Engineer: A phenylalanine on a short helix near the N-terminus marks this site on Sesquipedalian-1, from Pancrustacea. Nearby strands and a long helix complete the surface.

The target is: MKINEKNLCVFATSPPFDCEGFLNKRGEINKAFQRRYFVLKGNLLFYFEKKGDREPLGLIIVEGCTIELSEESDQYCFEIAFNGNRTYILSADSQEMMENWMKALTCAGYEYKKLVVAELQRQLEEIEFSRNSKL

The starting minibinder is: NISEEELSKKIVELARKIAKIAEKELPEEKKEVFGSPVDEYSDEELIIAVNLYGGFFPPGKLKKLLENQ

Backbone model:
Amino acid sequence: MKINEKNLCVFATSPPFDCEGFLNKRGEINKAFQRRYFVLKGNLLFYFEKKGDREPLGLIIVEGCTIELSEESDQYCFEIAFNGNRTYILSADSQEMMENWMKALTCAGYEYKKLVVAELQRQLEEIEFSRNSKL
Amino acid sequence: NISEEELSKKIVELARKIAKIAEKELPEEKKEVFGSPVDEYSDEELIIAVNLYGGFFPPGKLKKLLENQ
Repeated sequence: MKINEKNLCVFATSPPFDCEGFLNKRGEINKAFQRRYFVLKGNLLFYFEKKGDREPLGLIIVEGCTIELSEESDQYCFEIAFNGNRTYILSADSQEMMENWMKALTCAGYEYKKLVVAELQRQLEEIEFSRNSKL
Repeated sequence: NISEEELSKKIVELARKIAKIAEKELPEEKKEVFGSPVDEYSDEELIIAVNLYGGFFPPGKLKKLLENQ
């Protein structure tokens, strides 16, 4: 198995996506919101400077976090909070977009992981069966 | 019910087991699939790999790789 930047970029730009669209992301230092194109695939949340870009600006792993409404902006604001660590503040263009993103990000945690565990267990069982059948 | 933290630990455990088996059983000329020893992969890298490869291997791909030995 190999992880490299090219494979990550191909993954981040290849449909289907669990959720995608524009969100305004608050900067960590200057606190200004900047418009980014977000793509959720599995529990990997990529963001790009512009739609159609081949390389993401960043990756947020939806792991060990909570998804909550935020009052940091007066427009459809929510946050991805990593307890004791970084918090990402995001603002959607509509109530519907905000609700869709919050639902998708919440599902990328527990429900997604249940599916992954089941699939990995299935793969391991398949490998073990194949090895025993070759005796 | 299993907590989300426990699920995450289980994913890493299973992913590392599967990846080590694949690394060991692939013929040398097909090890281009692995860029580094599996033991050098961090937990984060394994989580990323699970997403990229659909549990390291798409349905049927692992079996095909093993059959081509």

Analyst: All structures and effects on binding here come from computation, not experiment. Each variant mutates the template, meaning the best binder so far, and is compared with it.

Engineer: What does G55F do in the binder's second helix?

Analyst: Predicted affinity is essentially unchanged, so the template stays. Glycine's backbone hydrogen bond to target Q123 gives way to ring contacts with target L120 and Q123, while binder N51 leaves target F11. The gains and losses may cancel.

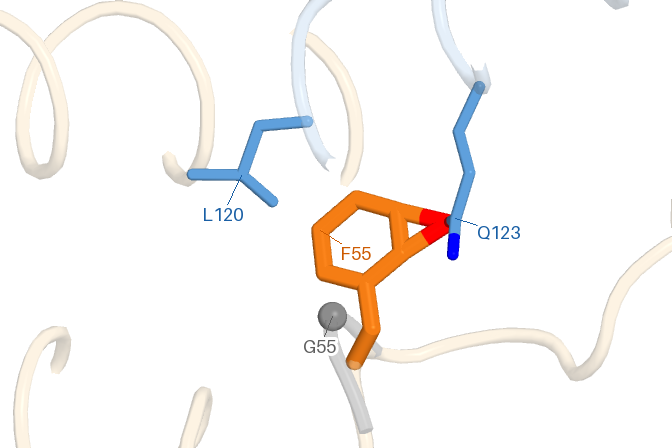
G55F beside target L120 and Q123, with the old residue gray, the new one orange and target residues blue. Throughout, dashed lines are the polar contacts of just the one model drawn; the discussion ignores those that don't recur across predictions.

Engineer: And I18L+L62V?

Analyst: Predicted affinity holds level, and neither mutation is kept. In the first helix, L18 still meets target L120 and L124 but trades I127 for Q123. In the third, the shorter V62 loses target I127, a contact that seems dispensable in this setting.

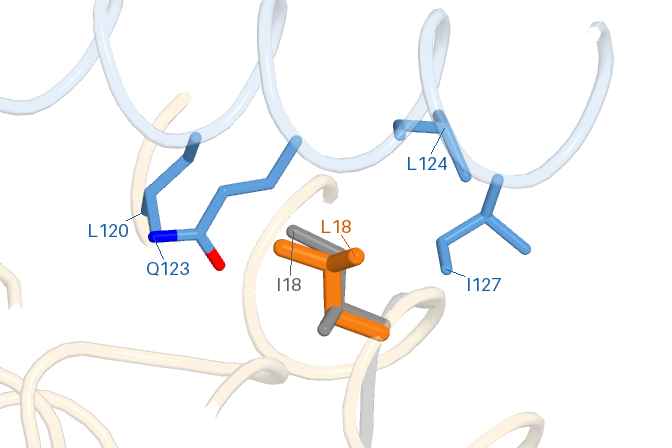
I18L with target L120, Q123, L124 and I127.

Engineer: How does A15F+L52Y fare?

Analyst: Predicted affinity falls. Binder position 15 only grazes target L120 with either side chain. Binder L52 nestles against target N7, L8 and F11, whereas tyrosine loses L8. The larger, more polar ring may fit poorly, though either mutation could be responsible.

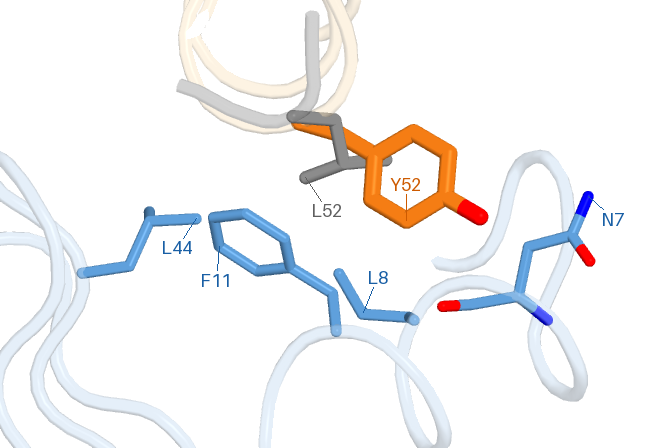
L52Y with target N7, L8, F11 and L44.

Engineer: What about L7I+N51D?

Analyst: The modelled interface deteriorates sharply. Binder N51 hydrogen-bonds to target N43 and Y112 and touches F11; aspartate loses those bonds and the F11 contact. It cannot donate hydrogen bonds as the amide does, and its charge may be costly beside target L44. Binder I7 also loses target V117, so the blame may be shared.

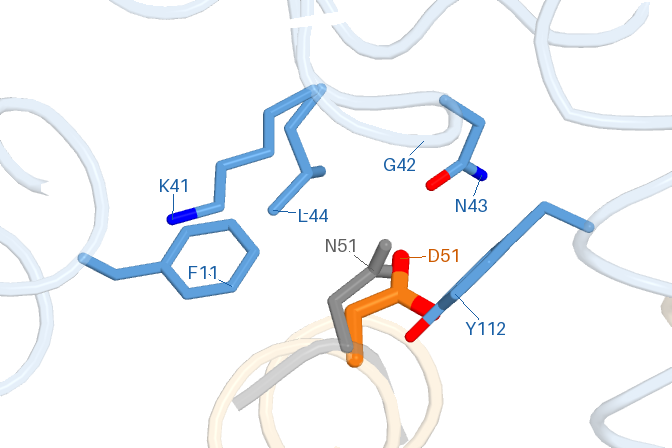
N51D with target F11, N43, L44 and Y112.

Engineer: What comes of E4L+L62N?

Analyst: Predicted affinity decreases. Leucine stays against target Y110 and K113 but cannot form glutamate's salt bridge to K113. Binder N62 loses target I127. Since the valine variant tolerates that loss, the missing bridge is the likelier cause.

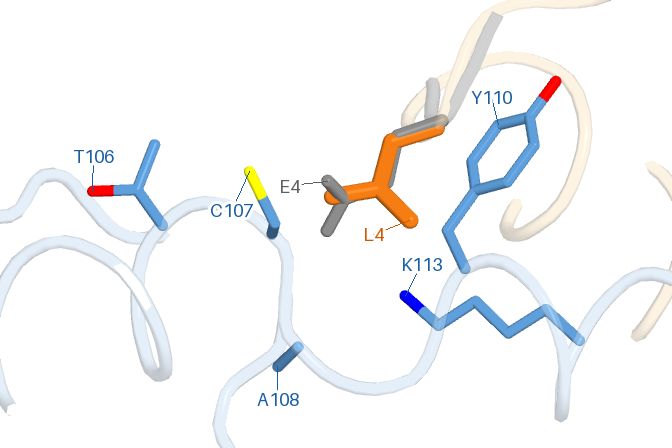
E4L near target Y110 and K113, with the old binder overlaid on the new pose.

Engineer: And E45D, in the second helix?

Analyst: Predicted affinity rises, and this variant becomes the template. Glutamate merely brushes target I3, while aspartate rests against target K2 and hydrogen-bonds to its backbone. Binder S36, E40 and Y41 also engage K2, E40 through a salt bridge, although binder V33 loses its backbone bonds to target M1 and K2. The shorter acid seems to seat the target's N-terminus more favorably.

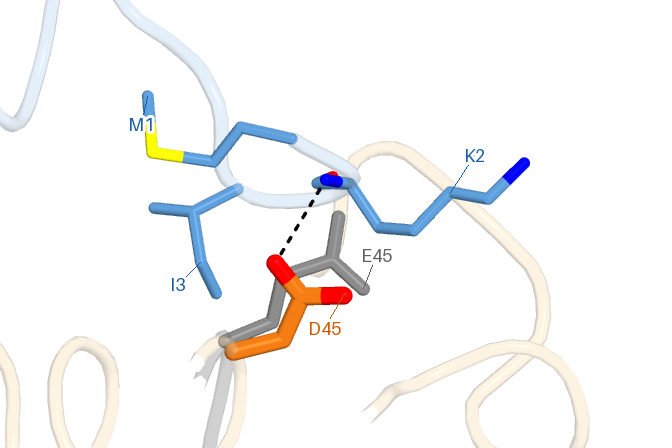
E45D with target M1, K2 and I3.

Engineer: What happens with G54F+G55F?

Analyst: The pair is predicted to boost binding, and both join the template. Neither glycine has a lasting contact in the preceding template. Now F54 lies against V116, E119 and L120 on the target's long helix, while F55 reaches target V10, F11, S14 and K41. The rings plausibly bury nonpolar surface on both sides of the site. F55 has different partners here than in the neutral G55F variant, so its value may depend on its surroundings.

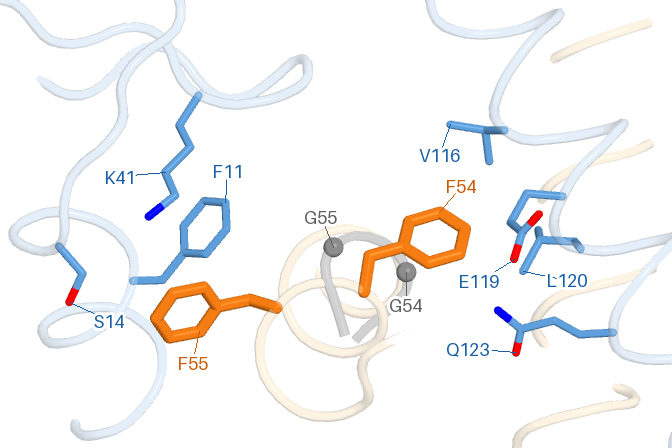
G54F+G55F with target F11, S14, K41, V116, E119 and L120.

Engineer: How about E28K+F55G?

Analyst: Predicted affinity falls. Binder loop position 28 stays clear of the target with either charge, while glycine gives up the ring's contacts with target V10, F11, S14 and K41. That suggests F55 contributes, though the charge reversal could also matter.

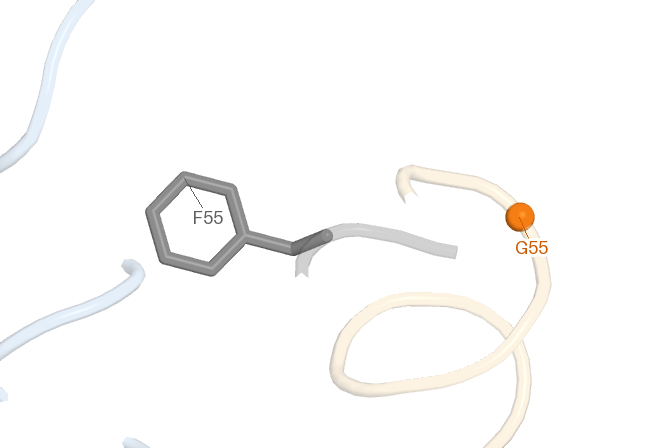
F55G with the old binder overlaid on the new pose and no target residue near enough to draw.

Engineer: What does V33I do?

Analyst: The modelled interface is about as good as before, and valine stays. This loop residue skims target N4 and N7 as valine and only N7 as isoleucine, so the extra carbon probably finds little to bury.

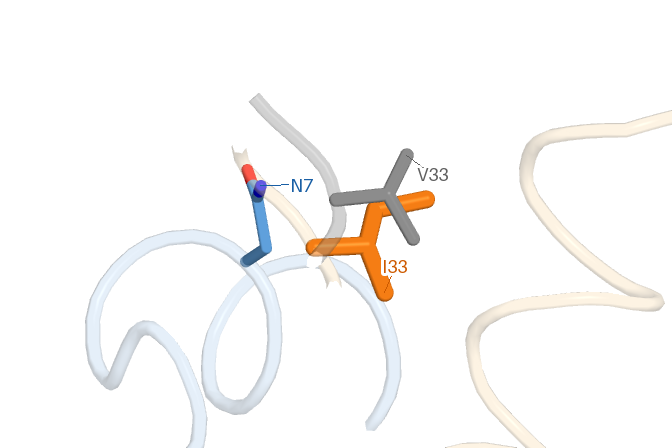
V33I beside target N7.

Engineer: And E4R?

Analyst: It is predicted to diminish binding. Arginine touches target Y110 and hydrogen-bonds to the backbone of target T106, but the salt bridge to target K113 is gone. As a lone mutation, it supports a preference for negative charge beside that lysine.

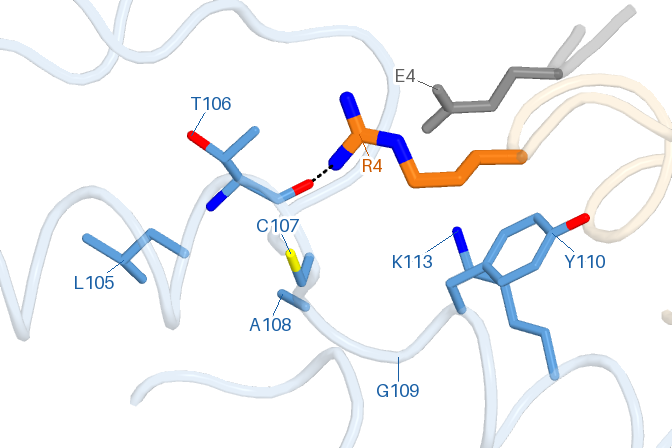
E4R with target T106, G109, Y110 and K113.

Engineer: Where does N51I+F55S lead?

Analyst: Predicted affinity decreases steeply. Binder I51 touches target L44 and Y112 and bonds to Y112 through its backbone, but its nonpolar side chain cannot replace the amide's bonds to target N43. Binder S55 retains only target F11 from the ring's former patch. Both losses plausibly count.

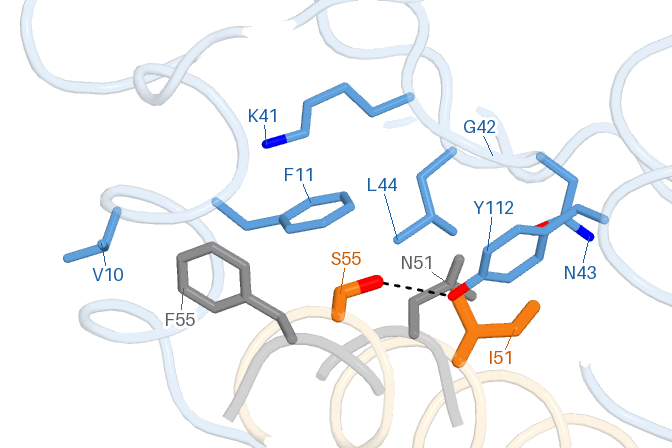
N51I+F55S with target V10, F11, K41, N43, L44 and Y112.

Engineer: What about E32Y+L62F?

Analyst: The modelled interface improves, and both mutations enter the template. In the binder's loop, E32's backbone bonds to target N4 and N7 become glancing contacts with Y32. Binder F62 keeps leucine's contact with target I127, which binder K63 now also meets. The larger ring may settle the third helix against the target, but the contacts don't establish which mutation helps.

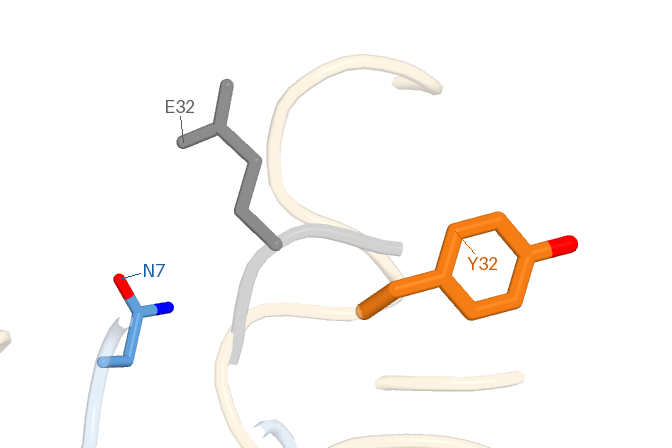
E32Y beside target N7.

Engineer: How does E4D+D45F turn out?

Analyst: Predicted affinity falls a long way. Binder D4 keeps the bridge to target K113 but sits near target E63, where like charges may repel. Binder F45 loses target K2 and scarcely reaches I3, and binder E40 and Y41 let go of K2 too. A bulky ring may disturb the N-terminal fit, though the two effects cannot be separated.

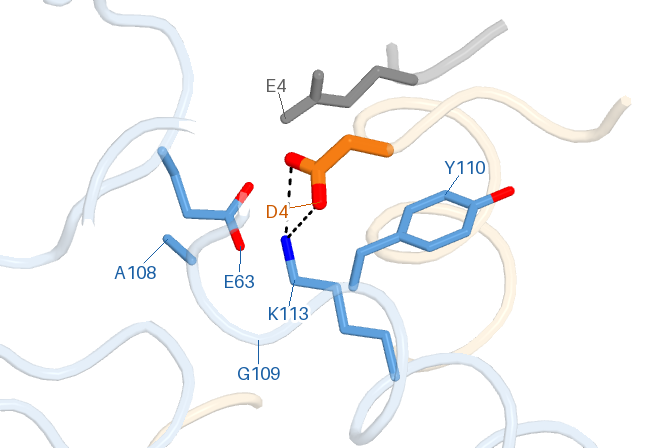
E4D with target E63, Y110 and K113.

Engineer: And F56Y?

Analyst: Predicted affinity hardly moves, so F56 stays. Phenylalanine lies against target N7 and V10; tyrosine adds hydrogen bonds to N7 but loses V10. The polar gain may just offset the lost packing and the cost of taking a hydroxyl out of water.

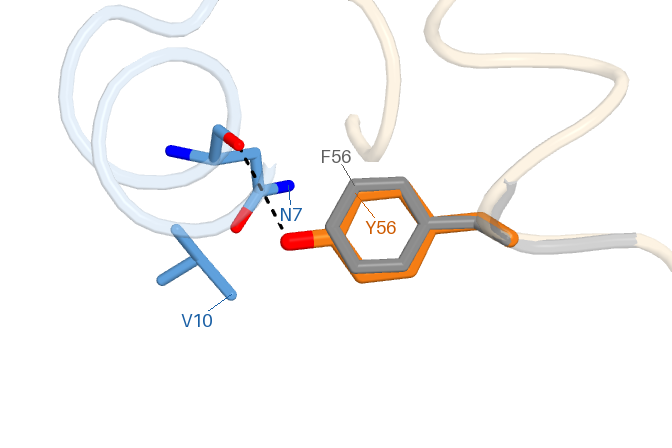
F56Y with target N7 and V10.

Engineer: What follows from E25Q+A49T?

Analyst: The modelled interface deteriorates greatly. Neutral Q25 loses the first helix's salt bridge to target R131. Binder T49 presses closer to target I3 than alanine does, while binder E40 and Y41 lose target K2. The missing charge, crowding by the branched threonine, or both could explain it.

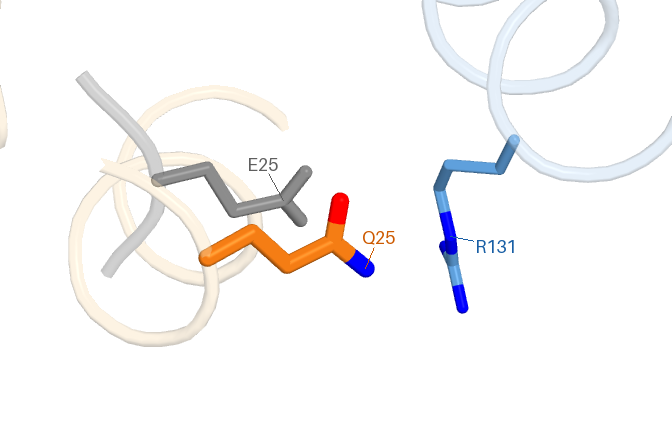
E25Q beside target R131, with the old binder overlaid on the new pose.

Engineer: What does L66V do in the third helix?

Analyst: Predicted affinity decreases sharply. Leucine rests on target I127, which the shorter valine hardly reaches. That small change in contact doesn't fully explain so large an effect; valine's weaker preference for helices may add to it.

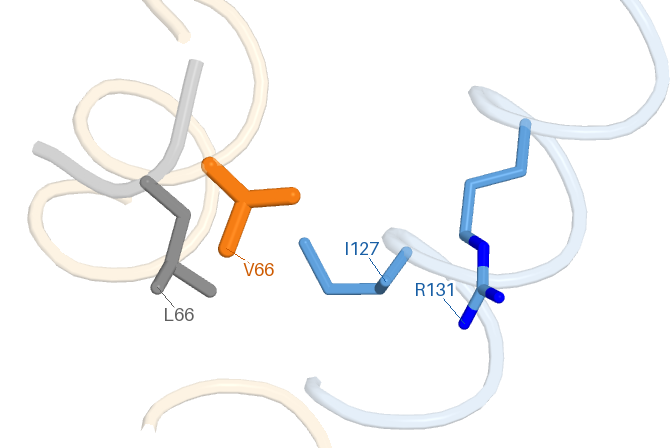
L66V with target I127 and R131.

Engineer: And Y32E+D45E?

Analyst: Restoring both glutamates is predicted to diminish binding greatly. Binder position 32 only skirts target N4 and N7 either way. Binder E45 keeps target I3 but loses K2, and binder V50 and Y53 come away from target L120. This agrees with the earlier preference for aspartate, without excluding a role for Y32.

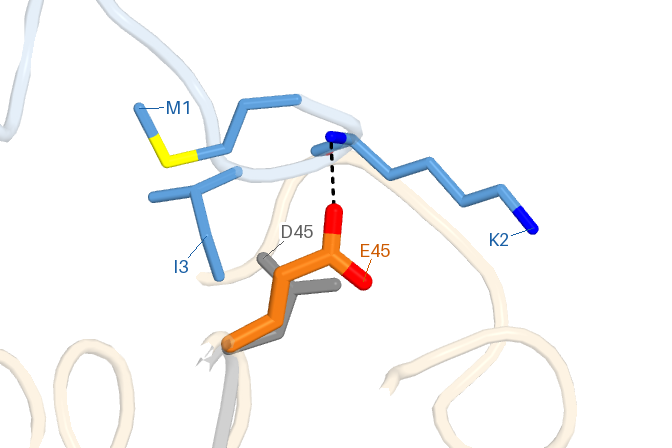
D45E with target M1, K2 and I3.

Engineer: Which design is best overall?

Analyst: The template carrying E32Y+E45D+G54F+G55F+L62F. Its predicted affinity is far above the starting binder's, and its interface is modelled with confidence.

Its sequence is: NISEEELSKKIVELARKIAKIAEKELPEEKKYVFGSPVDEYSDEDLIIAVNLYFFFFPPGKFKKLLENQ

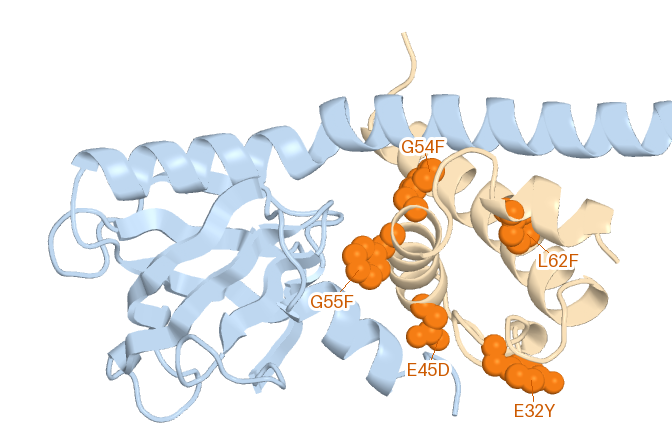
The whole final complex, with the target pale blue, the binder pale orange and side chains that differ from the start as orange spheres.

Engineer: So what does this target want from a binder?

Analyst: The predictions favor nonpolar side chains along the target's long helix, from binder L7, I11, L14 and I18 to F62 and L66 at target I127. Glutamates flank the first helix's share of that strip, E4 pairing with target K113 and E25 with target R131.

In the binder's second helix, they favor a short acid at 45 beside target K2, an amide at 51 for target N43 and Y112, and leucine at 52 against target L8 and F11. Phenylalanines at 54 and 55 together span the target's long and short helices, while 56 accepts phenylalanine or tyrosine.

The clearest things to avoid in the binder are arginine at 4, the longer acid at 45 and valine at 66. Paired mutations also caution, less directly, against replacing N51, shrinking F55, neutralizing E25 or adding bulk at 45, 49 or 52.